How does an antibody grip a surface that mixes acids, bases and exposed backbone? This site on a bacterial quercetin dioxygenase-like cupin family protein spans a helix, several loops and short stretches of strand, with charged and greasy side chains only a few atoms apart.

The target sequence: MEDAMRSIFDNFVVISPEKQVVEESNDSSLYERLGREYDGFKGHELISAYEFGEDWATWEMHPKGDEVVILLSGKVHFRLQLESGEELLTLENSGDYIIVPKGVWHTAKVDAKAGMIFITPGEGTQHKPA

The starting antibody Fv: VH: QVQLVQSGAEVKKPGASVKVSCKAFGYTFTNYWIHWVRQAPGQGLEWVGWIDPDDGETNYAQKFQGRVTMTRDTSISTAYMELSRLRSDDTAVYYCARADTVANFYDIWGQGTMVTVSS VL: DIQMTQSPSSVSASVGDRVTIACRASESIINFLNWYQQRPGKAPQLLIYAANILYSGVPSRFSGSGSGTDFTLTINSLQPEDFATYYCQQDLSEPWTFGGGTKLEIK

Modelled complex:
């Protein structure tokens, strides 16, 4: 049996504060393991990927650090609630990216089914209805 | 061995204050938020607020604004909740609970502290 | 604030029975719904999170279902240790609110 290359959609990557790398299967218990097995996910980063065919149902906010979002395919509009007002950022070419600042509420409107990579601090992430 | 141990039961008169402690064992205290949840006798659960022990940031349910103060002492891995201007309807068991920092559920609870407010 | 309503407030059942407990949110909470068990005189313990995911160490006779506003906890083949009070709780938006509880009593 040959090992296939791993997909970031199926196996997420955890980067520790010490820059050690651990692979985590993207299954239903993932987020329980992240909180339990990484000492509260303090100072850790999660590299994940998801496809979206619909607008996000929630706003998200990461209180402990900035998030990087990288478009792989499709088209999406991010809405960021900055102190200066709401900003709309369109990702439409593969490799387009945004930085979501710490503490900023954001959501996505999906124009065409979009695949994206997220580099997320994760610790203390909050949600509210979109 | 992960556990939260709370201070003992308190009996108070209306108008007084109470301070409940919650000491953490078996994990890195500053890495998880502590929530406080209370339960009046024979009643359900009510969220009071949370503290991030790392920086001391707090958030309180509107019902308790102005009467509750949550603090911590990181040198002894202990969180505190102080409730002032007590009234009889503050009679409850007060729980501290550790919130999972990624999924937000309460995975570790203290044993509870009964606070009785009687006139 | 999101109101959480549980029904029934109590249920009598026998060991081996199948029991369902309902929880309704006043507005959509998607799948941001947790279930806790509280035995008499004890602190609550987590059973299920994200509406349908069993917390580590929880017996498989417990299951959760639902999304949006209507959620169900099911206990298959009740055991003596399952007689307790059950609470749903939403963790989508603050204040995080609990249902009023369902007391499961031995018949």
């Amino acid at each position: 049996m040959e090992d296939a290359m791993r997909s970031i959609f199926d196996n997420f990557v955890v980067i520790s504060p010490e820059k050690q790398v651990v692979e985590e299967s993207n299954d239903s218990s993932l987020y329980e393991r992240l909180g339990r097995e990484y000492d509260g996910f303090k100072g850790h980063e999660l590299i994940s990927a998801y496809e979206f065919g619909e607008d996000w149902a929630t706003w998200e906010m990461h209180p402990k650090g900035d998030e990087v979002v990288i478009l792989l395919s499709g088209k999406v509009h991010f809405r960021l609630q900055l102190e200066s007002g709401e900003e709309l950022l369109t990702l439409e070419n593969s490799g387009d990216y945004i930085i979501v600042p710490k503490g900023v509420w954001h959501t996505a409107k999906v124009d065409a089914k979009a695949g994206m990579i997220f580099i997320t601090p994760g610790e203390g992430t909050q949600h509210k209805p979109a | 061995q992960v556990q939260l141990v709370q201070s003992g039961a308190e009996v108070k008169k209306p108008g007084a204050s109470v301070k409940v402690s919650c000491k953490a064992f078996g994990y890195t205290f500053t890495n998880y938020w502590i929530h406080w949840v209370r339960q009046a006798p024979g009643q359900g659960l009510e969220w009071v607020g949370w503290i991030d022990p790392d920086d001391g940031e707090t958030n309180y349910a509107q019902k308790f604004q102005g009467r509750v103060t949550m603090t911590r002492d990181t040198s002894i891995s202990t969180a505190y909740m102080e409730l002032s201007r007590l009234r009889s309807d503050d009679t409850a068991v007060y729980y501290c609970a550790r919130a999972d920092t990624v999924a937000n559920f309460y995975d570790i609870w203290g044993q509870g502290t009964m606070v009785t407010v009687s006139s | 604030d999101i109101q959480m309503t549980q029904s029934p407030s109590s249920v009598s059942a026998s060991v081996g029975d199948r029991v369902t407990i309902a929880c309704r949110a006043s507005e959509s909470i998607i799948n941001f719904l947790n279930w806790y068990q509280q035995r008499p005189g004890k602190a609550p313990q987590l059973l299920i999170y994200a509406a349908n995911i069993l917390y580590s160490g929880v017996p498989s006779r417990f299951s959760g279902s639902g999304s949006g506003t209507d959620f169900t906890l099911t206990i298959n083949s009740l055991q003596p240790e399952d007689f307790a009070t059950y609470y749903c709780q939403q963790d989508l938006s603050e204040p995080w609110t609990f249902g009023g509880g369902t007391k499961l009593e031995i018949k």

Numbering is sequential along each chain. Antibody residues are always marked heavy or light, and all others belong to the target. Every structure and binding effect here is computed, and none has been tested experimentally.

Q: Heavy Thr101 hydrogen-bonds to the backbones of Gly40 and Gly124, while light Ile53 rests against Ser28. What does heavy T101V/light I53N do?

A: Predicted affinity decreases, so the starting design remains the current lead. Light Asn53 still meets Ser28. Heavy Val101 keeps the backbone-to-backbone bond with Gly124 but loses the bond to Gly40. The missing hydroxyl may matter, though either swap could be responsible.

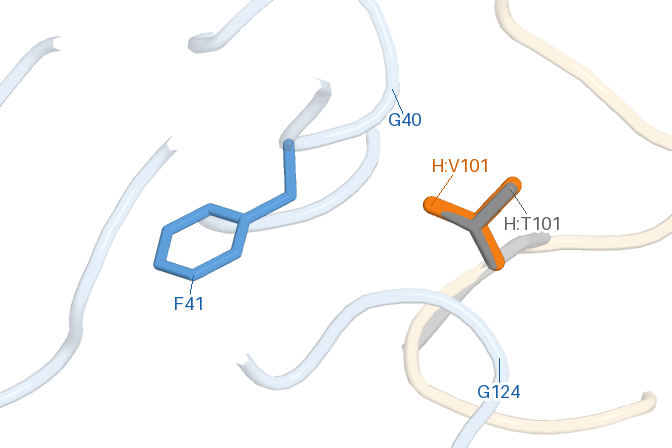
Heavy T101V beside Gly40, Phe41 and Gly124, with the old side chain gray, the new one orange and target residues blue. In every panel, a dashed line is a polar contact in that particular model; the description keeps to bonds found in a majority of the models.

Q: Light Tyr55 lies against Glu32, and light Leu92 against Lys128 and Pro129. How does light Y55E/L92Y fare?

A: The pair is computed to be unfavorable. Light Glu55 forms a salt bridge with Arg36, and light Tyr92 adds contact with His127 and a hydrogen bond to Thr58. However, Glu32 loses its packing against both light Tyr55 and heavy Phe105, which may outweigh those gains.

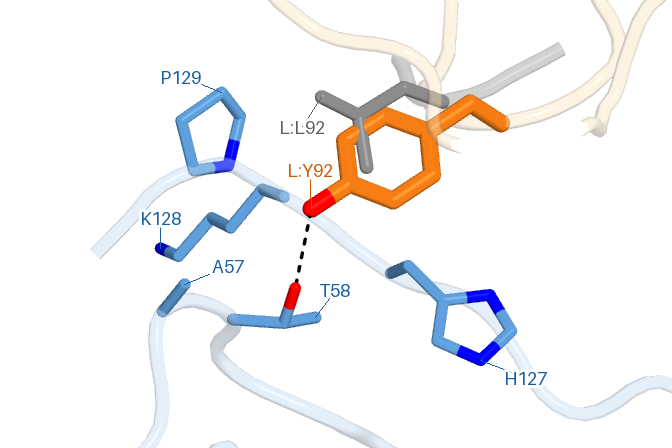
Light L92Y among Thr58, His127, Lys128 and Pro129.

Q: Heavy Asp100 only grazes the helix at Tyr31, Glu32, Gly35 and Arg36. What comes of heavy D100N?

A: The swap is predicted to boost binding, and this candidate becomes the current lead. Heavy Asn100 hydrogen-bonds to the Glu32 backbone and settles against Gly35. The amide probably helps because it can donate a hydrogen bond and removes a negative charge near an acidic residue, with almost no change in size.

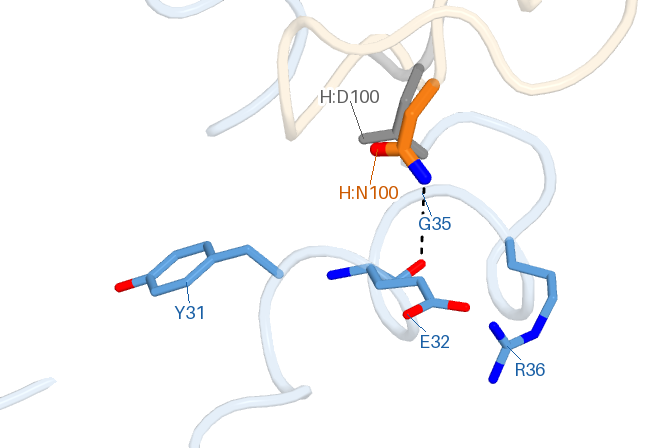
Heavy D100N next to Tyr31, Glu32, Gly35 and Arg36.

Q: Light Tyr49, a framework residue, leans on Glu32 and hydrogen-bonds to it. What happens with light Y49K?

A: Predicted affinity falls. Light Lys49 keeps contact with Glu32 and makes a salt bridge to it. A flexible lysine that is costly to strip of water may be a poor exchange for a rigid ring, even with complementary charge.

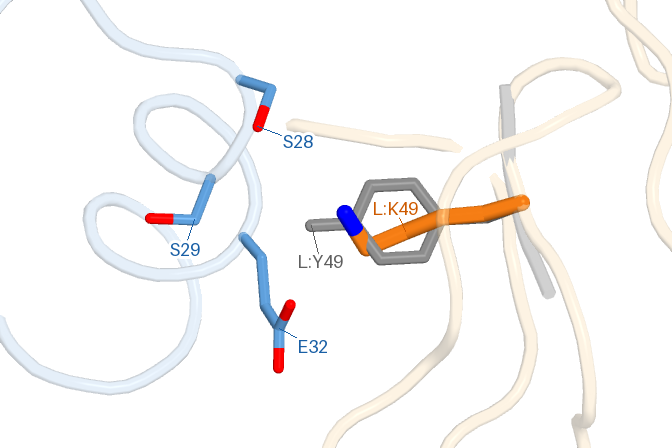
Light Y49K near Ser28, Ser29 and Glu32.

Q: In the current lead, light Tyr55 contacts Glu32 and light Leu92 contacts Pro129. What about light Y55R/L92T?

A: This candidate is predicted to diminish binding sharply. Light Thr92 still reaches Pro129, but light Arg55 hardly meets Glu32. Losing the ring is a plausible cause, as with light Y55E, though both candidates also change light Leu92.

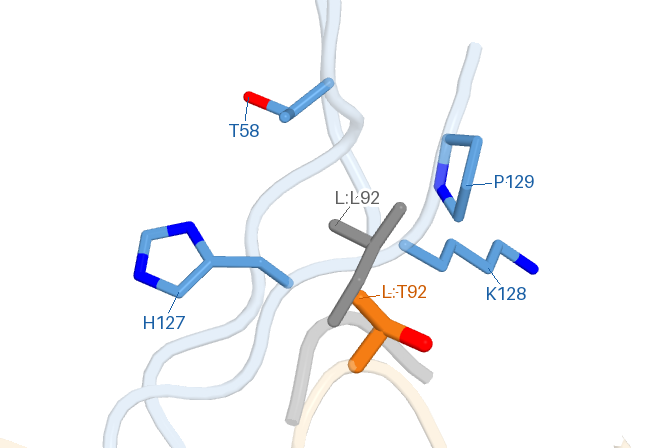
Light L92T with Thr58, His127, Lys128 and Pro129.

Q: Heavy Tyr32 touches Asp39 and bonds to the backbones of Gly35 and Gly40. Heavy Val102 nestles among Tyr31, Leu34, Gly35 and Phe41. Where does heavy Y32W/V102M take the design?

A: Predicted affinity increases, and both swaps join the current lead. Heavy Trp32 gives up those backbone bonds but spreads over Gly35, Arg36, Asp39 and Gly40, hydrogen-bonding to Asp39. Heavy Met102 keeps valine's partners and extends to Gly122. It may fill this largely hydrophobic patch better, but the two contributions cannot be separated.

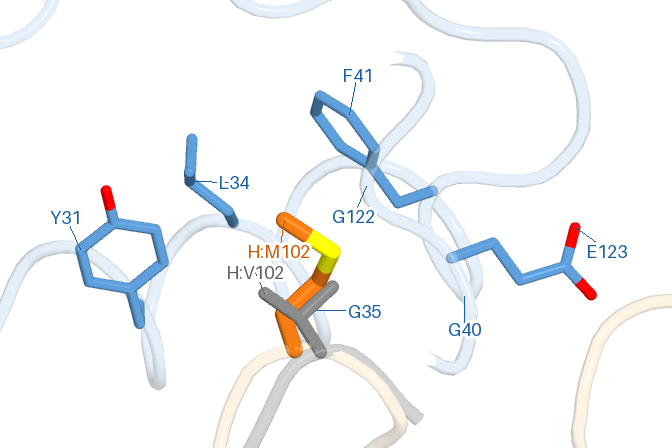
Heavy V102M among Tyr31, Leu34, Gly35, Phe41 and Gly122.

Q: Heavy Trp32 now covers Gly35, Arg36, Asp39 and Gly40, and light Ser93 touches Lys128. What is the effect of heavy W32Y/light S93N?

A: The combination is computed to be unfavorable. Heavy Tyr32 recovers its backbone bonds but loses the Arg36 contact and the Asp39 bond, while light Asn93 shifts to Pro129. Neighboring heavy Trp33 also loses a hydrogen bond to Glu123. Any of these changes could contribute.

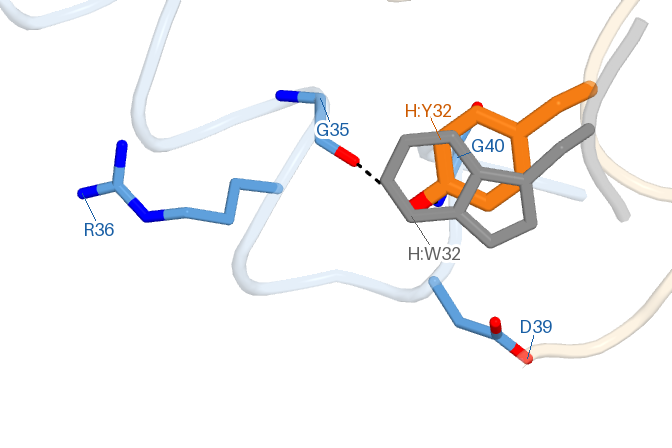
Heavy W32Y against Gly35, Arg36, Asp39 and Gly40.

Q: Heavy Asn100 bonds to the Glu32 backbone and touches Gly35. How does heavy N100Y compare?

A: It is predicted to diminish binding. Heavy Tyr100 bonds to the backbones of both Glu32 and Arg36, but heavy Trp32 loses Arg36, heavy Met102 loses Gly35, and heavy Trp33 loses its Glu123 bond. The bulky ring seems to make its contacts at its neighbors' expense.

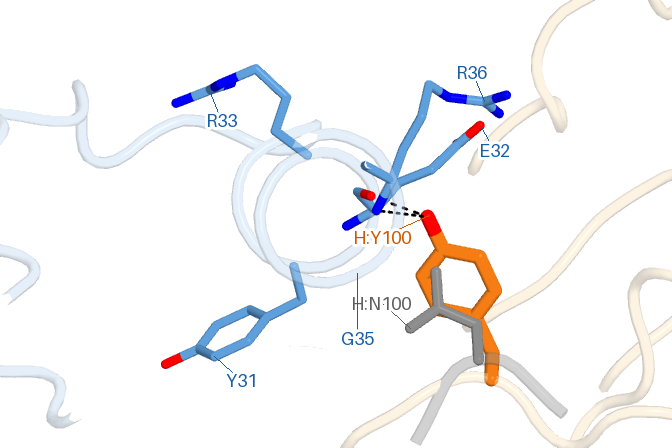
Heavy N100Y alongside Glu32, Gly35 and Arg36.

Q: Heavy Trp32 spans Gly35, Arg36, Asp39 and Gly40, with heavy Asn100 holding the Glu32 backbone nearby. What follows from heavy W32Y/N100D?

A: Predicted affinity decreases steeply. Heavy Tyr32 returns to its glycine backbone bonds, and heavy Asp100 once again only brushes the helix. This fits the earlier single swap that favored the amide over the acid, although removing tryptophan may add to the loss.

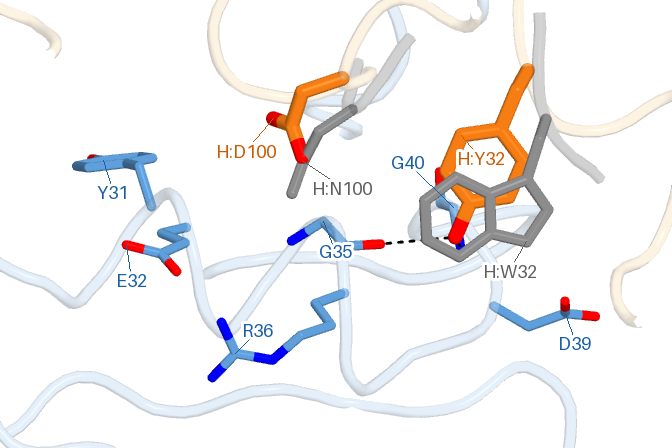
Heavy W32Y/N100D facing Glu32, Gly35, Arg36, Asp39 and Gly40.

Q: Heavy Phe105 and light Tyr49 both press against Glu32. What does heavy F105G/light Y49L bring?

A: The computed effect is unfavorable. Light Leu49 still touches Glu32, but heavy Gly105 has no lasting contact with the target, and heavy Trp32 slips off Gly35 and Arg36. Removing two rings probably loosens the fit along the helix, and glycine may also make the loop floppier.

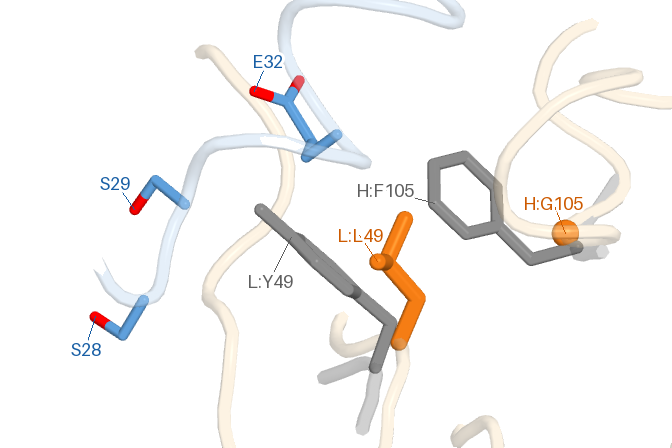
Light Y49L and heavy F105G near Ser28, Ser29 and Glu32.

Q: With heavy Trp32 over Gly35, Arg36, Asp39 and Gly40, and heavy Phe105 on Glu32, how does heavy W32Y/F105Y turn out?

A: Predicted affinity goes down. Heavy Tyr105 keeps the Glu32 contact. Heavy Tyr32 bonds to Asp39 and both glycine backbones, though it covers less of the helix. The contacts offer no clear explanation.

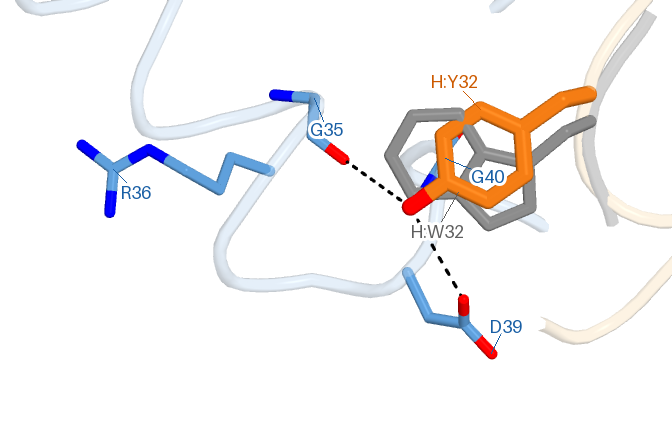
Heavy W32Y with Gly35, Arg36, Asp39 and Gly40.

Q: Heavy Trp32 has those same partners, while light Asp91 makes no consistent target contact. What results from heavy W32Y/light D91Y?

A: The pair is computed to be favorable, and both swaps enter the current lead. Heavy Tyr32 bonds to Asp39 and the Gly40 backbone, and light Tyr91 has no stable target contact either. Elsewhere, heavy Ala103 moves from Glu32 to Tyr31, and light Tyr49 regains a hydrogen bond to Glu32.

Since the other candidates carrying heavy W32Y all lose ground, light Tyr91 may be helping indirectly, perhaps by supporting the binding loops. Neither swap is tested alone, so that remains an inference.

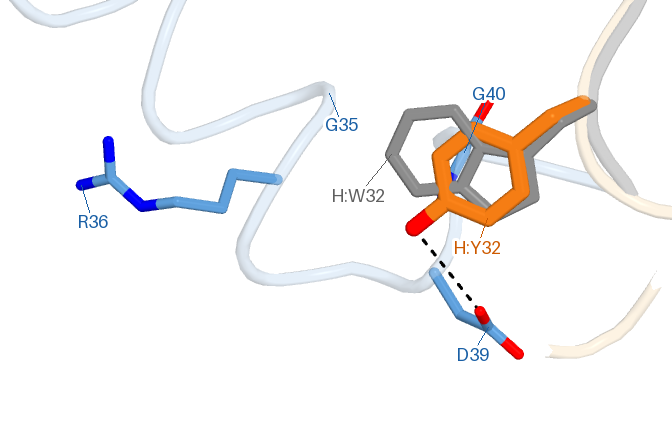
Heavy W32Y beside Gly35, Arg36, Asp39 and Gly40.

Q: Heavy Thr101 now sits against Gly124 and bonds to its backbone, and light Ile30 touches Ala57. What does heavy T101V/light I30F do?

A: It is predicted to diminish binding. Light Phe30 adds contact with Thr58, while heavy Val101 trades the Gly124 bond for contact with Glu123. Glu32 also loses its bond to light Tyr49 and its contact with light Tyr55. The missing hydroxyl is again a suspect, and again is not isolated.

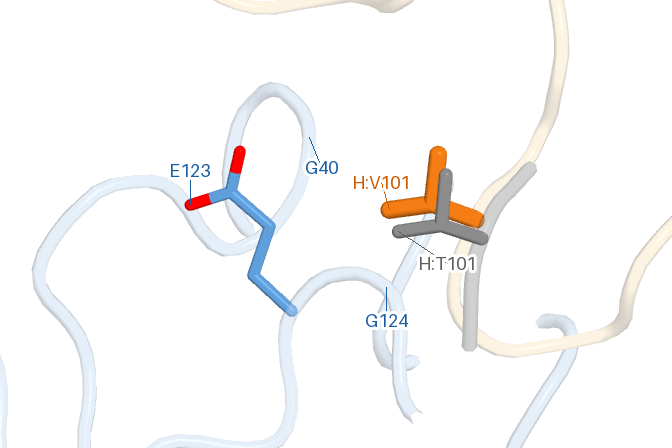
Heavy T101V near Gly40, Glu123 and Gly124.

Q: Starting from the same bond between heavy Thr101 and Gly124, what happens with heavy T101Y alone?

A: Predicted affinity decreases greatly. Heavy Tyr101 touches Gly124 without bonding to it. Heavy Trp33 loses its Lys64 contact and Glu123 bond, and heavy Asp52 loses a salt bridge to Lys42. The ring is probably too large here and disturbs the surrounding interface.

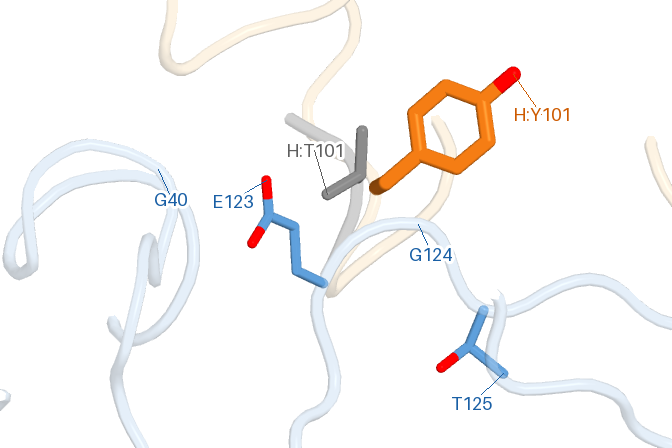
Heavy T101Y among Gly40, Glu123, Gly124 and Thr125.

Q: Heavy Ala103 rests on Tyr31. How does heavy A103I fare?

A: The swap is computed to be unfavorable. Heavy Ile103 touches Tyr31 and gains no new partner, while heavy Thr101 rearranges its hydrogen bonds and stops packing against Gly124. The extra bulk may nudge the loop out of its better fit.

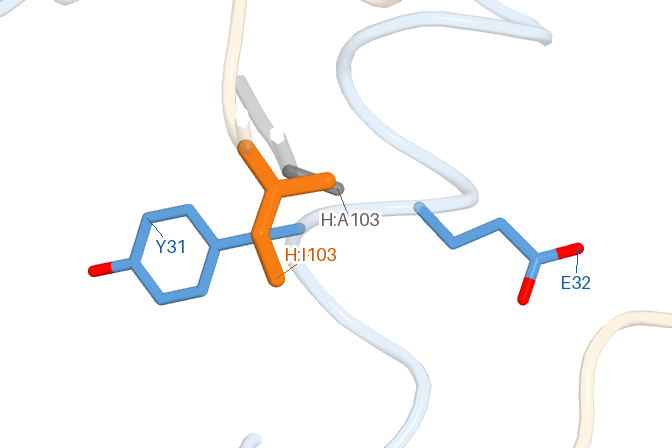
Heavy A103I beside Tyr31 and Glu32.

The best design overall carries heavy D100N/V102M and light D91Y, with heavy Tyr32 back as it began. Its predicted affinity is far higher than that of the starting antibody, and its interface is modeled with confidence.

Its sequence: VH: QVQLVQSGAEVKKPGASVKVSCKAFGYTFTNYWIHWVRQAPGQGLEWVGWIDPDDGETNYAQKFQGRVTMTRDTSISTAYMELSRLRSDDTAVYYCARANTMANFYDIWGQGTMVTVSS VL: DIQMTQSPSSVSASVGDRVTIACRASESIINFLNWYQQRPGKAPQLLIYAANILYSGVPSRFSGSGSGTDFTLTINSLQPEDFATYYCQQYLSEPWTFGGGTKLEIK

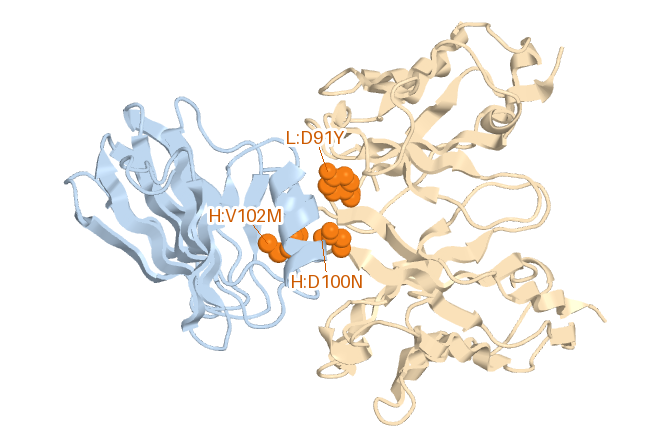
The final complex, with the target pale blue, the antibody pale orange and side chains that differ from the start as orange spheres.

The predictions favor a binder whose third heavy-chain loop fits closely between the target's helix and the loop around Gly124. That means a compact neutral hydrogen-bond donor at heavy 100, a small hydroxyl-bearing residue at heavy 101 and a small side chain at heavy 103. A flexible hydrophobe at heavy 102 and tyrosine at light 91 also belong to the favored design, though each arrives with a partner swap.

Around this core, the models favor keeping the rings of heavy Phe105, light Tyr49 and light Tyr55 against Glu32. Heavy Thr28, heavy Asn31 and heavy Tyr32 hydrogen-bond to Asp39. The acids at heavy 52, 54, 55 and 57, which are never varied, pair with Lys42 or Lys64.

The predictions argue against an acid at heavy 100, bulky residues at heavy 100, 101 or 103, and charged replacements for the rings around Glu32. On this surface, a new salt bridge or hydrogen bond often fails to raise predicted affinity when it costs existing packing.